User: The target is small ribosomal subunit protein bS16 from the Microgenomates group.

Target sequence: MSVRIRLKRVGKKDRATYRIIAIDKREKRDGKALDTIGFYDPTLNPNKVQFDQKKLDRWVSHGAIISDSVRQIIKA

Starting minibinder sequence: QSEEELDELEEEIEEEVVRKVKNAKSLEEAKEVLINALKKYPDSEVSYLQDLAKIGGLDEKFPDKAKEYRKEIQKELQELKELIRRLKRIFLNQ

In silico complex, binder last:
């Protein structure tokens, strides 16, 4: 399985927020996520992160690789 | 269309910038990471590179001056991006 857990940038150019998604590393399906796990808003202080731990654990148990960015914001 | 190409590029930029900022031992080193990322990926938005620096822990590693230094980095990155944009126009117009 070549699934990555990564951030997908959304929102306005200078006010971006990020979704935490599962995506197939090799597939170029117009950025279609396999699943949406959570979100991250760096514009807030403290910055805001919300994610579904059960979804994350399930993907990881099936071999998904968590990106460094996601690791930093969820501190897992 | 170009958003999809940026999405692929953002995965590459994310791995490089966040990891290198996380490992940077000084604010100057972190600045070099962002400058090099913009040189390598010149279509990257400056605000995105700054978000990646924040994700990489810049504020936590250097809490005393991080906000002021980010403003300095912002100016330098914006100037570099504008220079790259100008050079591309000159090249394409020939």
């Amino acid at each position: 399985m070549s699934v990555r857990i990564r951030l997908k940038r959304v929102g306005k150019k200078d006010r971006a927020t990020y979704r935490i998604i599962a995506i197939d590393k090799r597939e170029k399906r117009d950025g279609k996520a396999l699943d949406t796990i959570g979100f991250y808003d760096p514009t807030l202080n403290p910055n805001k992160v919300q994610f579904d731990q059960k979804k994350l654990d399930r993907w990881v148990s099936h071999g998904a690789i968590i990106s460094d960015s996601v690791r930093q914001i969820i501190k897992a | 269309q170009s958003e999809e190409e940026l999405d692929e590029l953002e995965e590459e930029i994310e791995e490089e910038v966040v990891r290198k900022v996380k490992n940077a031992k000084s604010l100057e080193e972190a600045k070099e990471v962002l400058i090099n990322a913009l040189k390598k990926y010149p279509d990257s938005e400056v605000s995105y590179l700054q978000d990646l620096a924040k994700i990489g822990g810049l504020d936590e590693k250097f809490p005393d001056k991080a906000k002021e230094y980010r403003k300095e980095i912002q100016k330098e990155l914006q100037e570099l991006k504008e220079l790259i944009r100008r050079l591309k126009r000159i090249f394409l117009n020939q």

Reply: All structures and binding changes here are computed predictions, unconfirmed by measurement.

User: The first step makes V18H and K22L in the binder's first helix. V18 rests against target D68 and S69, while K22 grazes target Q72. What happens?

Reply: Predicted affinity decreases sharply, and no reliable bound arrangement emerges. Histidine may be too bulky or polar for valine's spot, though either edit could be responsible. The starting design remains the parent sequence.

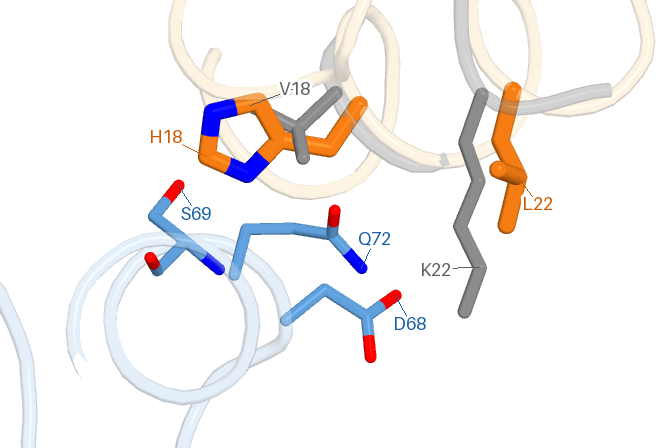
V18H and K22L are overlaid on the parent's pose near target D68, S69 and Q72, with old side chains gray, new ones orange and target residues blue. Throughout, dashed lines are the polar contacts of just the one model drawn; the text follows the consensus of the predictions, so the two can differ.

User: What about E14W with I55L? Binder E14 hydrogen-bonds to target S67 and S69, and I55, in the third helix, lies against target Y40, S69 and I73.

Reply: The modelled interaction gets much weaker, with no dependable pose. Tryptophan could crowd the serines, and leucine's different branching could fit poorly. Both edits are dropped.

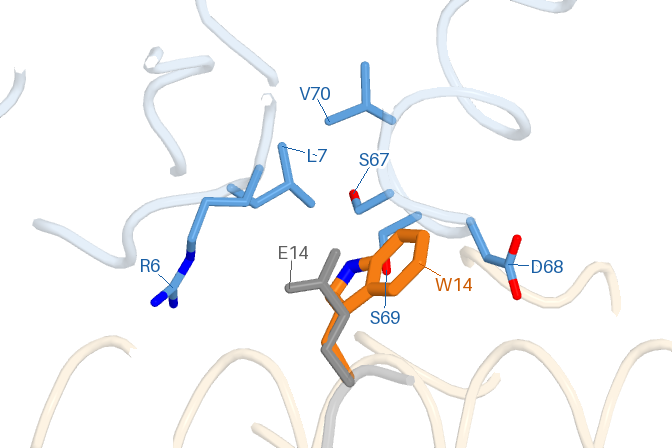
E14W is overlaid on the parent's pose near target L7, S67 and S69.

User: And E14I with K22V, replacing that same serine-bonding glutamate and the lysine at the edge of target Q72?

Reply: Predicted affinity increases greatly, making this the parent sequence. I14 only brushes target L7 and S69, while V22 settles against Q72. Binder E15 trades its salt bridge with target R4 for hydrogen bonds to S67 and the backbone of D68 and S69, and binder V18 loses contact with D68. Compact nonpolar side chains may let E15 take over the serine site, though neither edit is isolated.

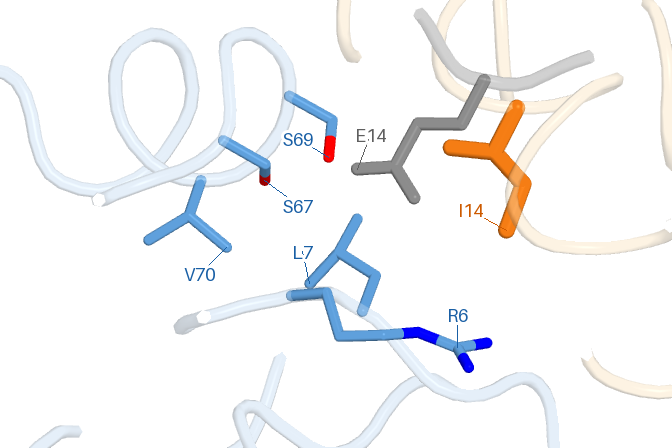
E14I is shown with target L7, S67 and S69.

User: Next come Y48R and G57A. Binder Y48, in the third helix, leans on target R9, and loop residue G57 skims target Q72.

Reply: There is a large decrease in predicted affinity, and the binder has no trustworthy placement. Arginine beside R9 probably brings repulsion, and alanine may restrict the loop. The parent sequence stays.

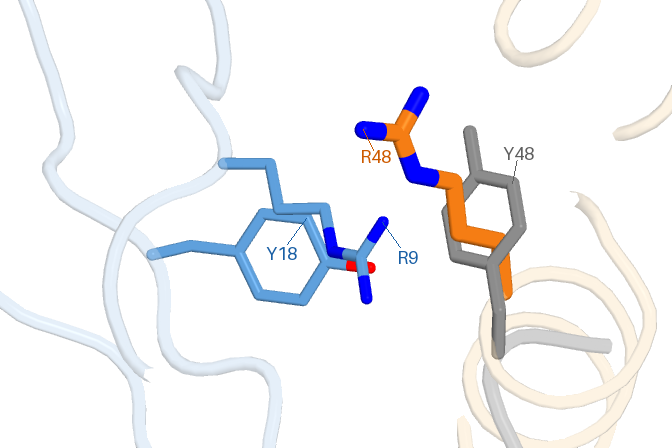
Y48R is shown with target R9 and Y18.

User: How do E3D and V18A fare? Binder E3 has no lasting target contact, and V18 sits against target S69.

Reply: The modelled interaction gets weaker, so neither is kept. D3 still makes no lasting contact, and A18 hardly reaches S69. Binder K54 and I55 gain contact with target P42 and Y18, respectively, but losing valine's bulk plausibly costs more.

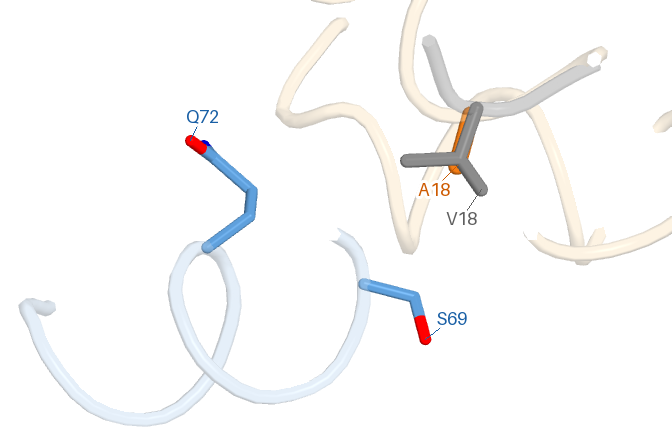
V18A is shown with target S69 and Q72.

User: What of E10Q and E45Y? Binder E10 forms a salt bridge with target R9, and E45, in a loop, lies along target K13.

Reply: Predicted affinity decreases steeply, without a credible pose, and the pair is discarded. Each edit removes a negative charge beside a basic target residue, which likely reduces attraction.

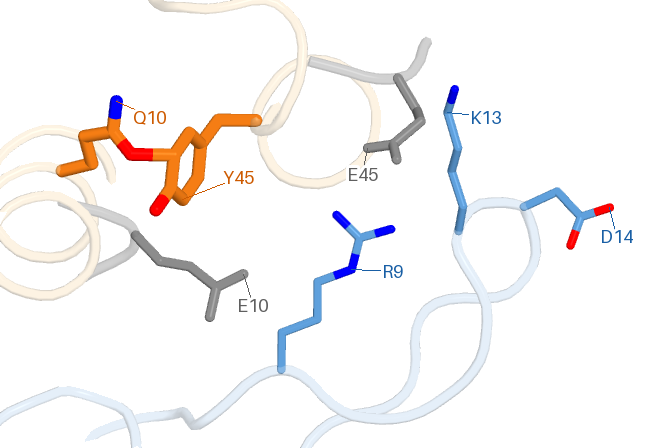
E10Q and E45Y are shown with target R9, K13 and D14.

User: Now take V22Q, Y48F and I55V together. Binder V22 contacts target Q72, Y48 contacts R9, and I55 nestles among L7, Y40, S69 and I73.

Reply: The modelled interaction gets far weaker, and the parent sequence stands. Q22 hydrogen-bonds to Q72, F48 touches target Y18 as well as R9, and the shorter V55 loses L7. Poorer nonpolar packing at 55 or 22 may be the cause, but the edits cannot be separated here.

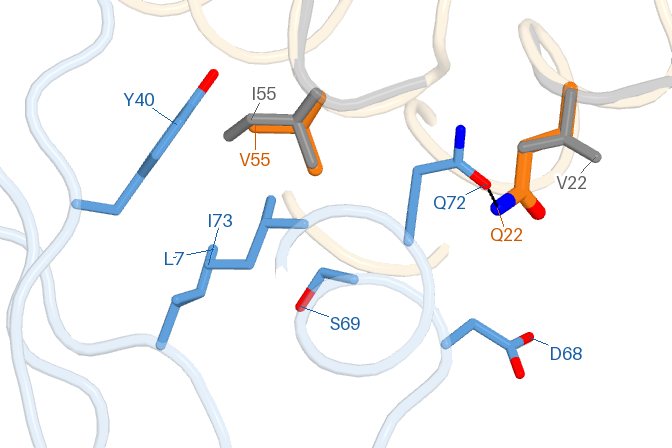
I55V and V22Q are shown with target L7, Y40, Q72 and I73.

User: What follows from E11R, K54L and E60R? Binder E11 forms salt bridges with target R4 and R6, K54 hydrogen-bonds to the backbone of target P42, and E60 has no stable partner.

Reply: A large decrease in predicted affinity follows, with no settled pose. R11 would face positive charges, and leucine's side chain cannot supply lysine's hydrogen bond. None of these carries forward.

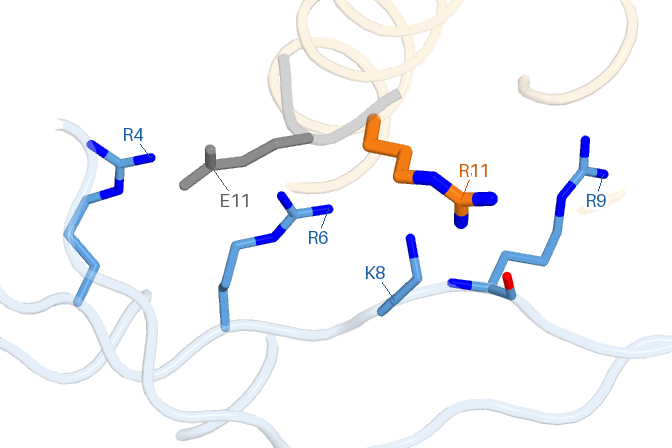
E11R is overlaid on the parent's pose near target R4 and R6.

User: And E10A with I55P? Binder E10 pairs with target R9, while I55 covers the patch around target L7, Y40 and I73.

Reply: The modelled interaction gets much weaker, and placement becomes uncertain. Alanine cannot make the salt bridge, and proline probably distorts the third helix while covering less of the patch. Both are set aside.

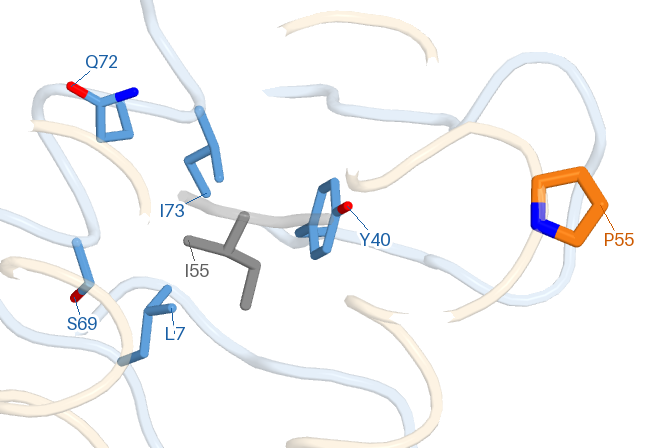
I55P is overlaid on the parent's pose near target L7, Y40 and I73.

User: Suppose I14E restores the original glutamate, alongside E45S. Binder I14 lightly touches target L7 and S69, and E45 meets target K13.

Reply: Predicted affinity decreases, leaving the parent sequence in place. The pose shifts: E14 hydrogen-bonds to S69, and S45 has no steady partner. Binder E15 loses its bond to target S67, and binder D7 its salt bridge with target K8. E14 may compete with E15 for the serines, though losing the acid at 45 could also matter.

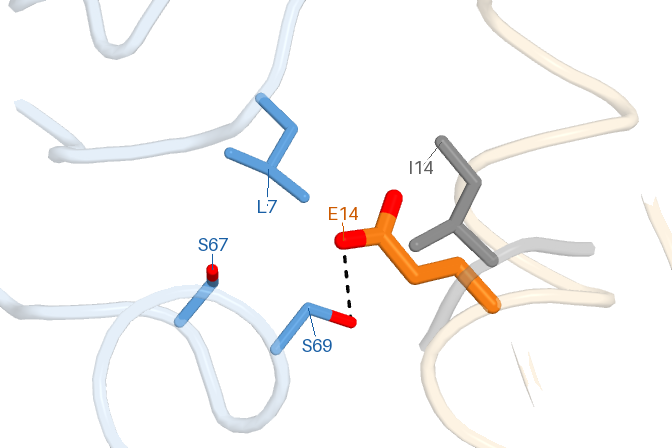
I14E is shown with target L7, S67 and S69.

User: What about E11K with K54L? Again, binder E11 pairs with target R4 and R6, and K54 bonds to the backbone of target P42.

Reply: Predicted affinity decreases heavily, no clear pose forms, and the edits are dropped. Lysine, like arginine, is probably repelled here. However, both charge reversals come with K54L, so its share of the loss is unknown.

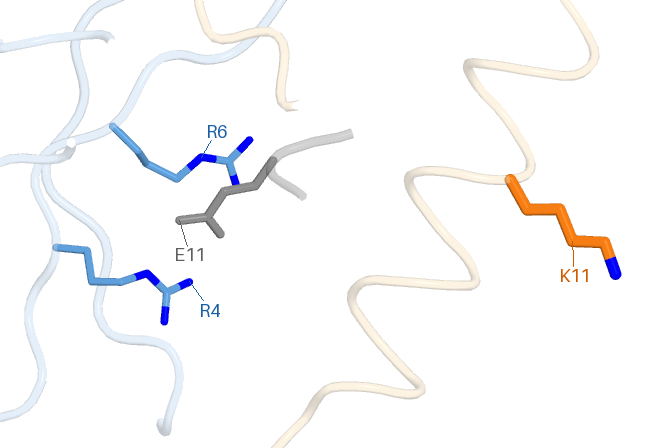
E11K is overlaid on the parent's pose near target R4 and R6.

User: This step combines Q1P and Y48F. Binder Q1 makes no persistent target contact, and Y48 rests on target R9.

Reply: The modelled interaction gets stronger, and this becomes the parent sequence. P1 also lacks a partner, while F48 lies against both R9 and target Y18. Shedding the hydroxyl may let the ring sit better, although Q1P could contribute. This suggests that the earlier loss involving Y48F came from V22Q or I55V.

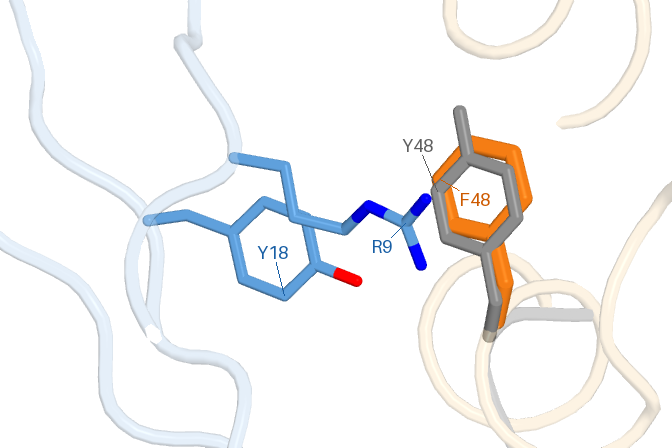
Y48F is shown with target R9 and Y18.

User: How about E4V and E15D? Binder E4 touches target K28, and E15 hydrogen-bonds to target S67, S69 and the backbone of D68 and S69, despite D68's like charge.

Reply: Predicted affinity decreases substantially, so both are dropped. V4 contacts target R29 and D30, D15 keeps only a bond to S69, and binder E11 loses its salt bridge with target R4. Aspartate seems too short to sustain glutamate's network, though E4V may share the blame.

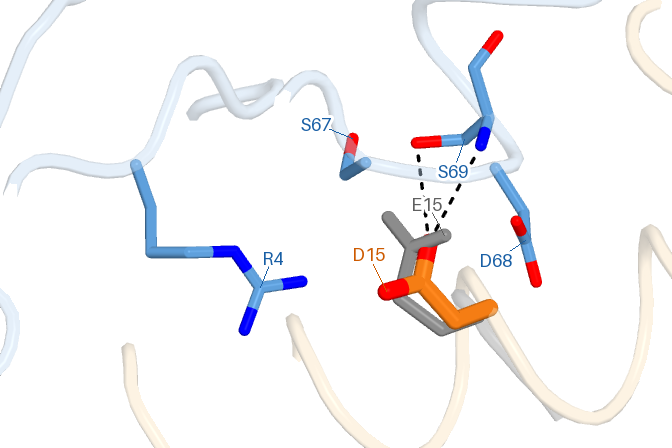
E15D is shown with target R4, S67, D68 and S69.

User: And E15A with D51E? Binder E15 holds that network around target S67 to S69, while D51, in the third helix, hydrogen-bonds to target Y18 and touches P42.

Reply: The modelled interaction gets far weaker, with no convincing pose. Alanine gives up the side-chain hydrogen bonds, and a longer acid at 51 may overshoot Y18. The parent sequence is unchanged.

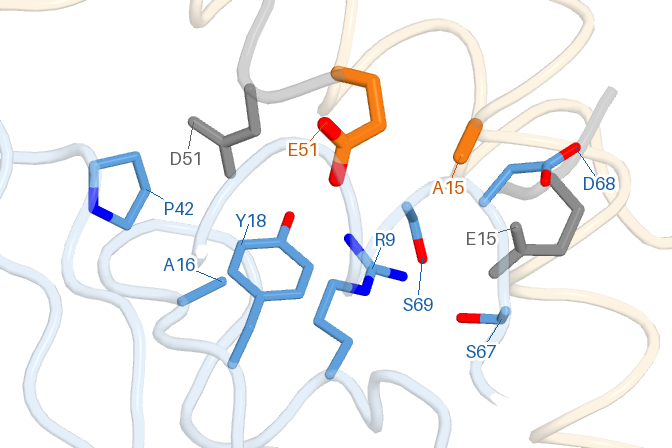
E15A and D51E are overlaid on the parent's pose near target Y18, P42, S67 and S69.

User: What do E15L, I55S and G56E do? Binder E15 bonds to the target serines, I55 meets target L7, Y40, S69 and I73, and G56 just reaches target Q72.

Reply: They bring a large decrease in predicted affinity and leave the pose unresolved, so none stays. A nonpolar side chain at the hydrogen-bonding site and a small polar one at the hydrophobic patch both look mismatched. Glutamate at 56 may add crowding.

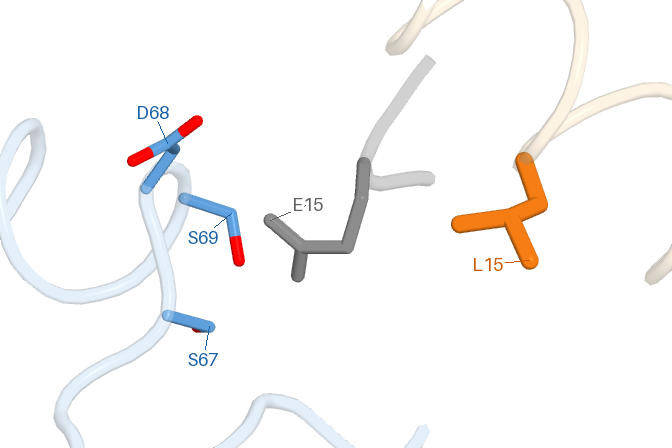
E15L is overlaid on the parent's pose near target S67, D68 and S69.

User: Consider D7N, V22L and I55L. Binder D7 forms salt bridges with target R6 and K8, V22 touches Q72, and I55 occupies the patch by Y40.

Reply: The modelled interaction gets much weaker, and no reliable complex appears. Asparagine lacks the charge for those bridges. Each leucine also features in an earlier large loss, hinting that branching matters, though neither is tested alone. The parent sequence stays.

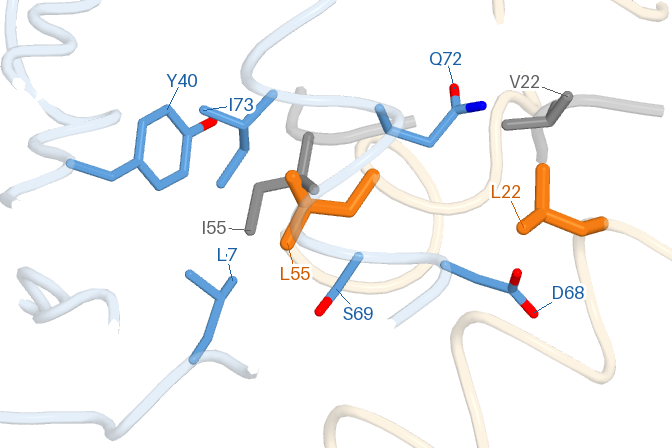
I55L and V22L are shown with target L7, Y40, Q72 and I73.

User: What about F48K, G56A and K67T? Binder F48 lies against target R9 and Y18, G56 grazes target Q72, and binder K67, in the fourth helix, has no regular contact.

Reply: Predicted affinity decreases sharply, with no dependable placement, and the edits are discarded. As with Y48R, a positive charge replaces a ring beside R9, a plausible cause, although the other edits may contribute.

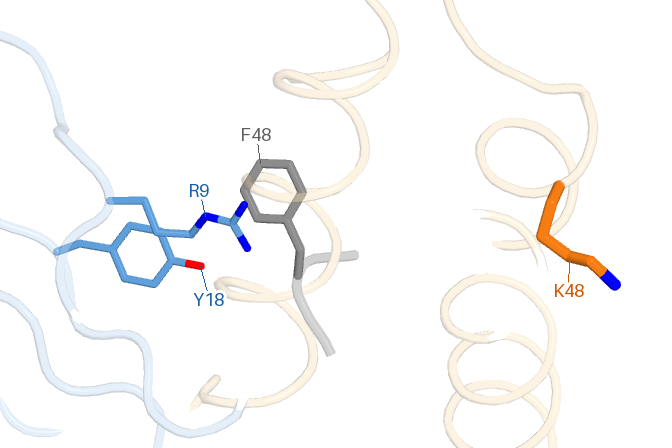
F48K is overlaid on the parent's pose near target R9 and Y18.

User: And E4D, E11D and E12I? Binder E4 touches target K28, E11 pairs with target R4 and R6, and E12 has no lasting partner.

Reply: Predicted affinity increases, and these edits join the parent sequence. D4 lies against target R29 and D30, D11 preserves the salt bridges, and I12 makes no steady contact. The shorter acids may fit better, but V4 reaches the same residues in a design predicted to be weaker, so the contacts do not clearly explain the gain.

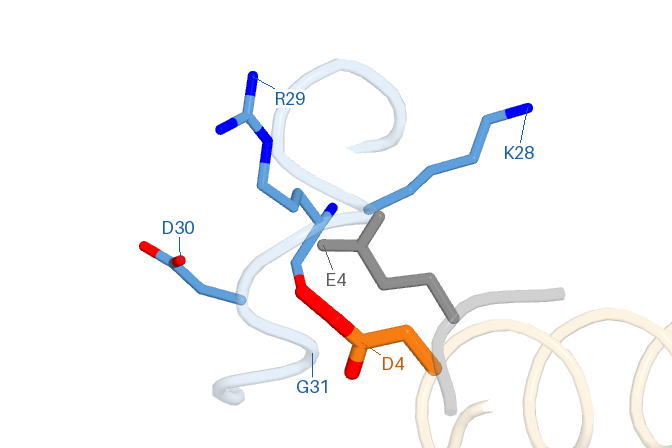
E4D is shown with target K28, R29 and D30.

User: Which design is best overall?

Reply: The one from that last step, carrying Q1P, E4D, E11D, E12I, E14I, K22V and Y48F. Its modelled interaction is much stronger than the starting design's, and its interface is predicted with confidence.

Final sequence: PSEDELDELEDIIIEEVVRKVVNAKSLEEAKEVLINALKKYPDSEVSFLQDLAKIGGLDEKFPDKAKEYRKEIQKELQELKELIRRLKRIFLNQ

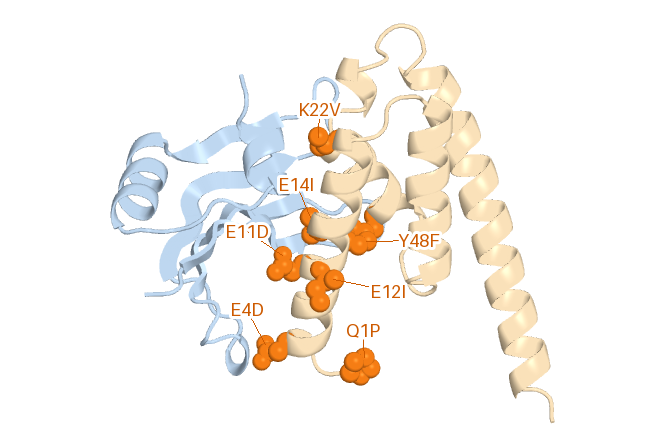
The final complex shows the target in pale blue and the binder in pale orange, with side chains that differ from the start as orange spheres.

User: What does this target want from a binder?

Reply: The predictions favor an acidic first helix facing the target's basic strands: binder D7 with target R6 and K8, E10 with R9, and D11 with R4 and R6. Binder E45 adds a loop acid beside target R9 and K13. Position 15 appears to need glutamate's charge and reach, bonding to target S67 through S69 and, in the final design, R4. Nearby, compact branched side chains are favored: I14, V18 against target S69, and V22 against target Q72.

On the third helix, the models favor phenylalanine at 48 against target R9 and Y18, and isoleucine at 55 among target L7, Y40, S69 and I73. Binder D51 and K54 supply hydrogen bonds to target Y18 and the P42 backbone.

The predictions argue against positive charges at 11 or 48, removing the interface acids, shortening 15, and reshaping 18 or 55. Because every step combines edits, these preferences for single positions remain inferences.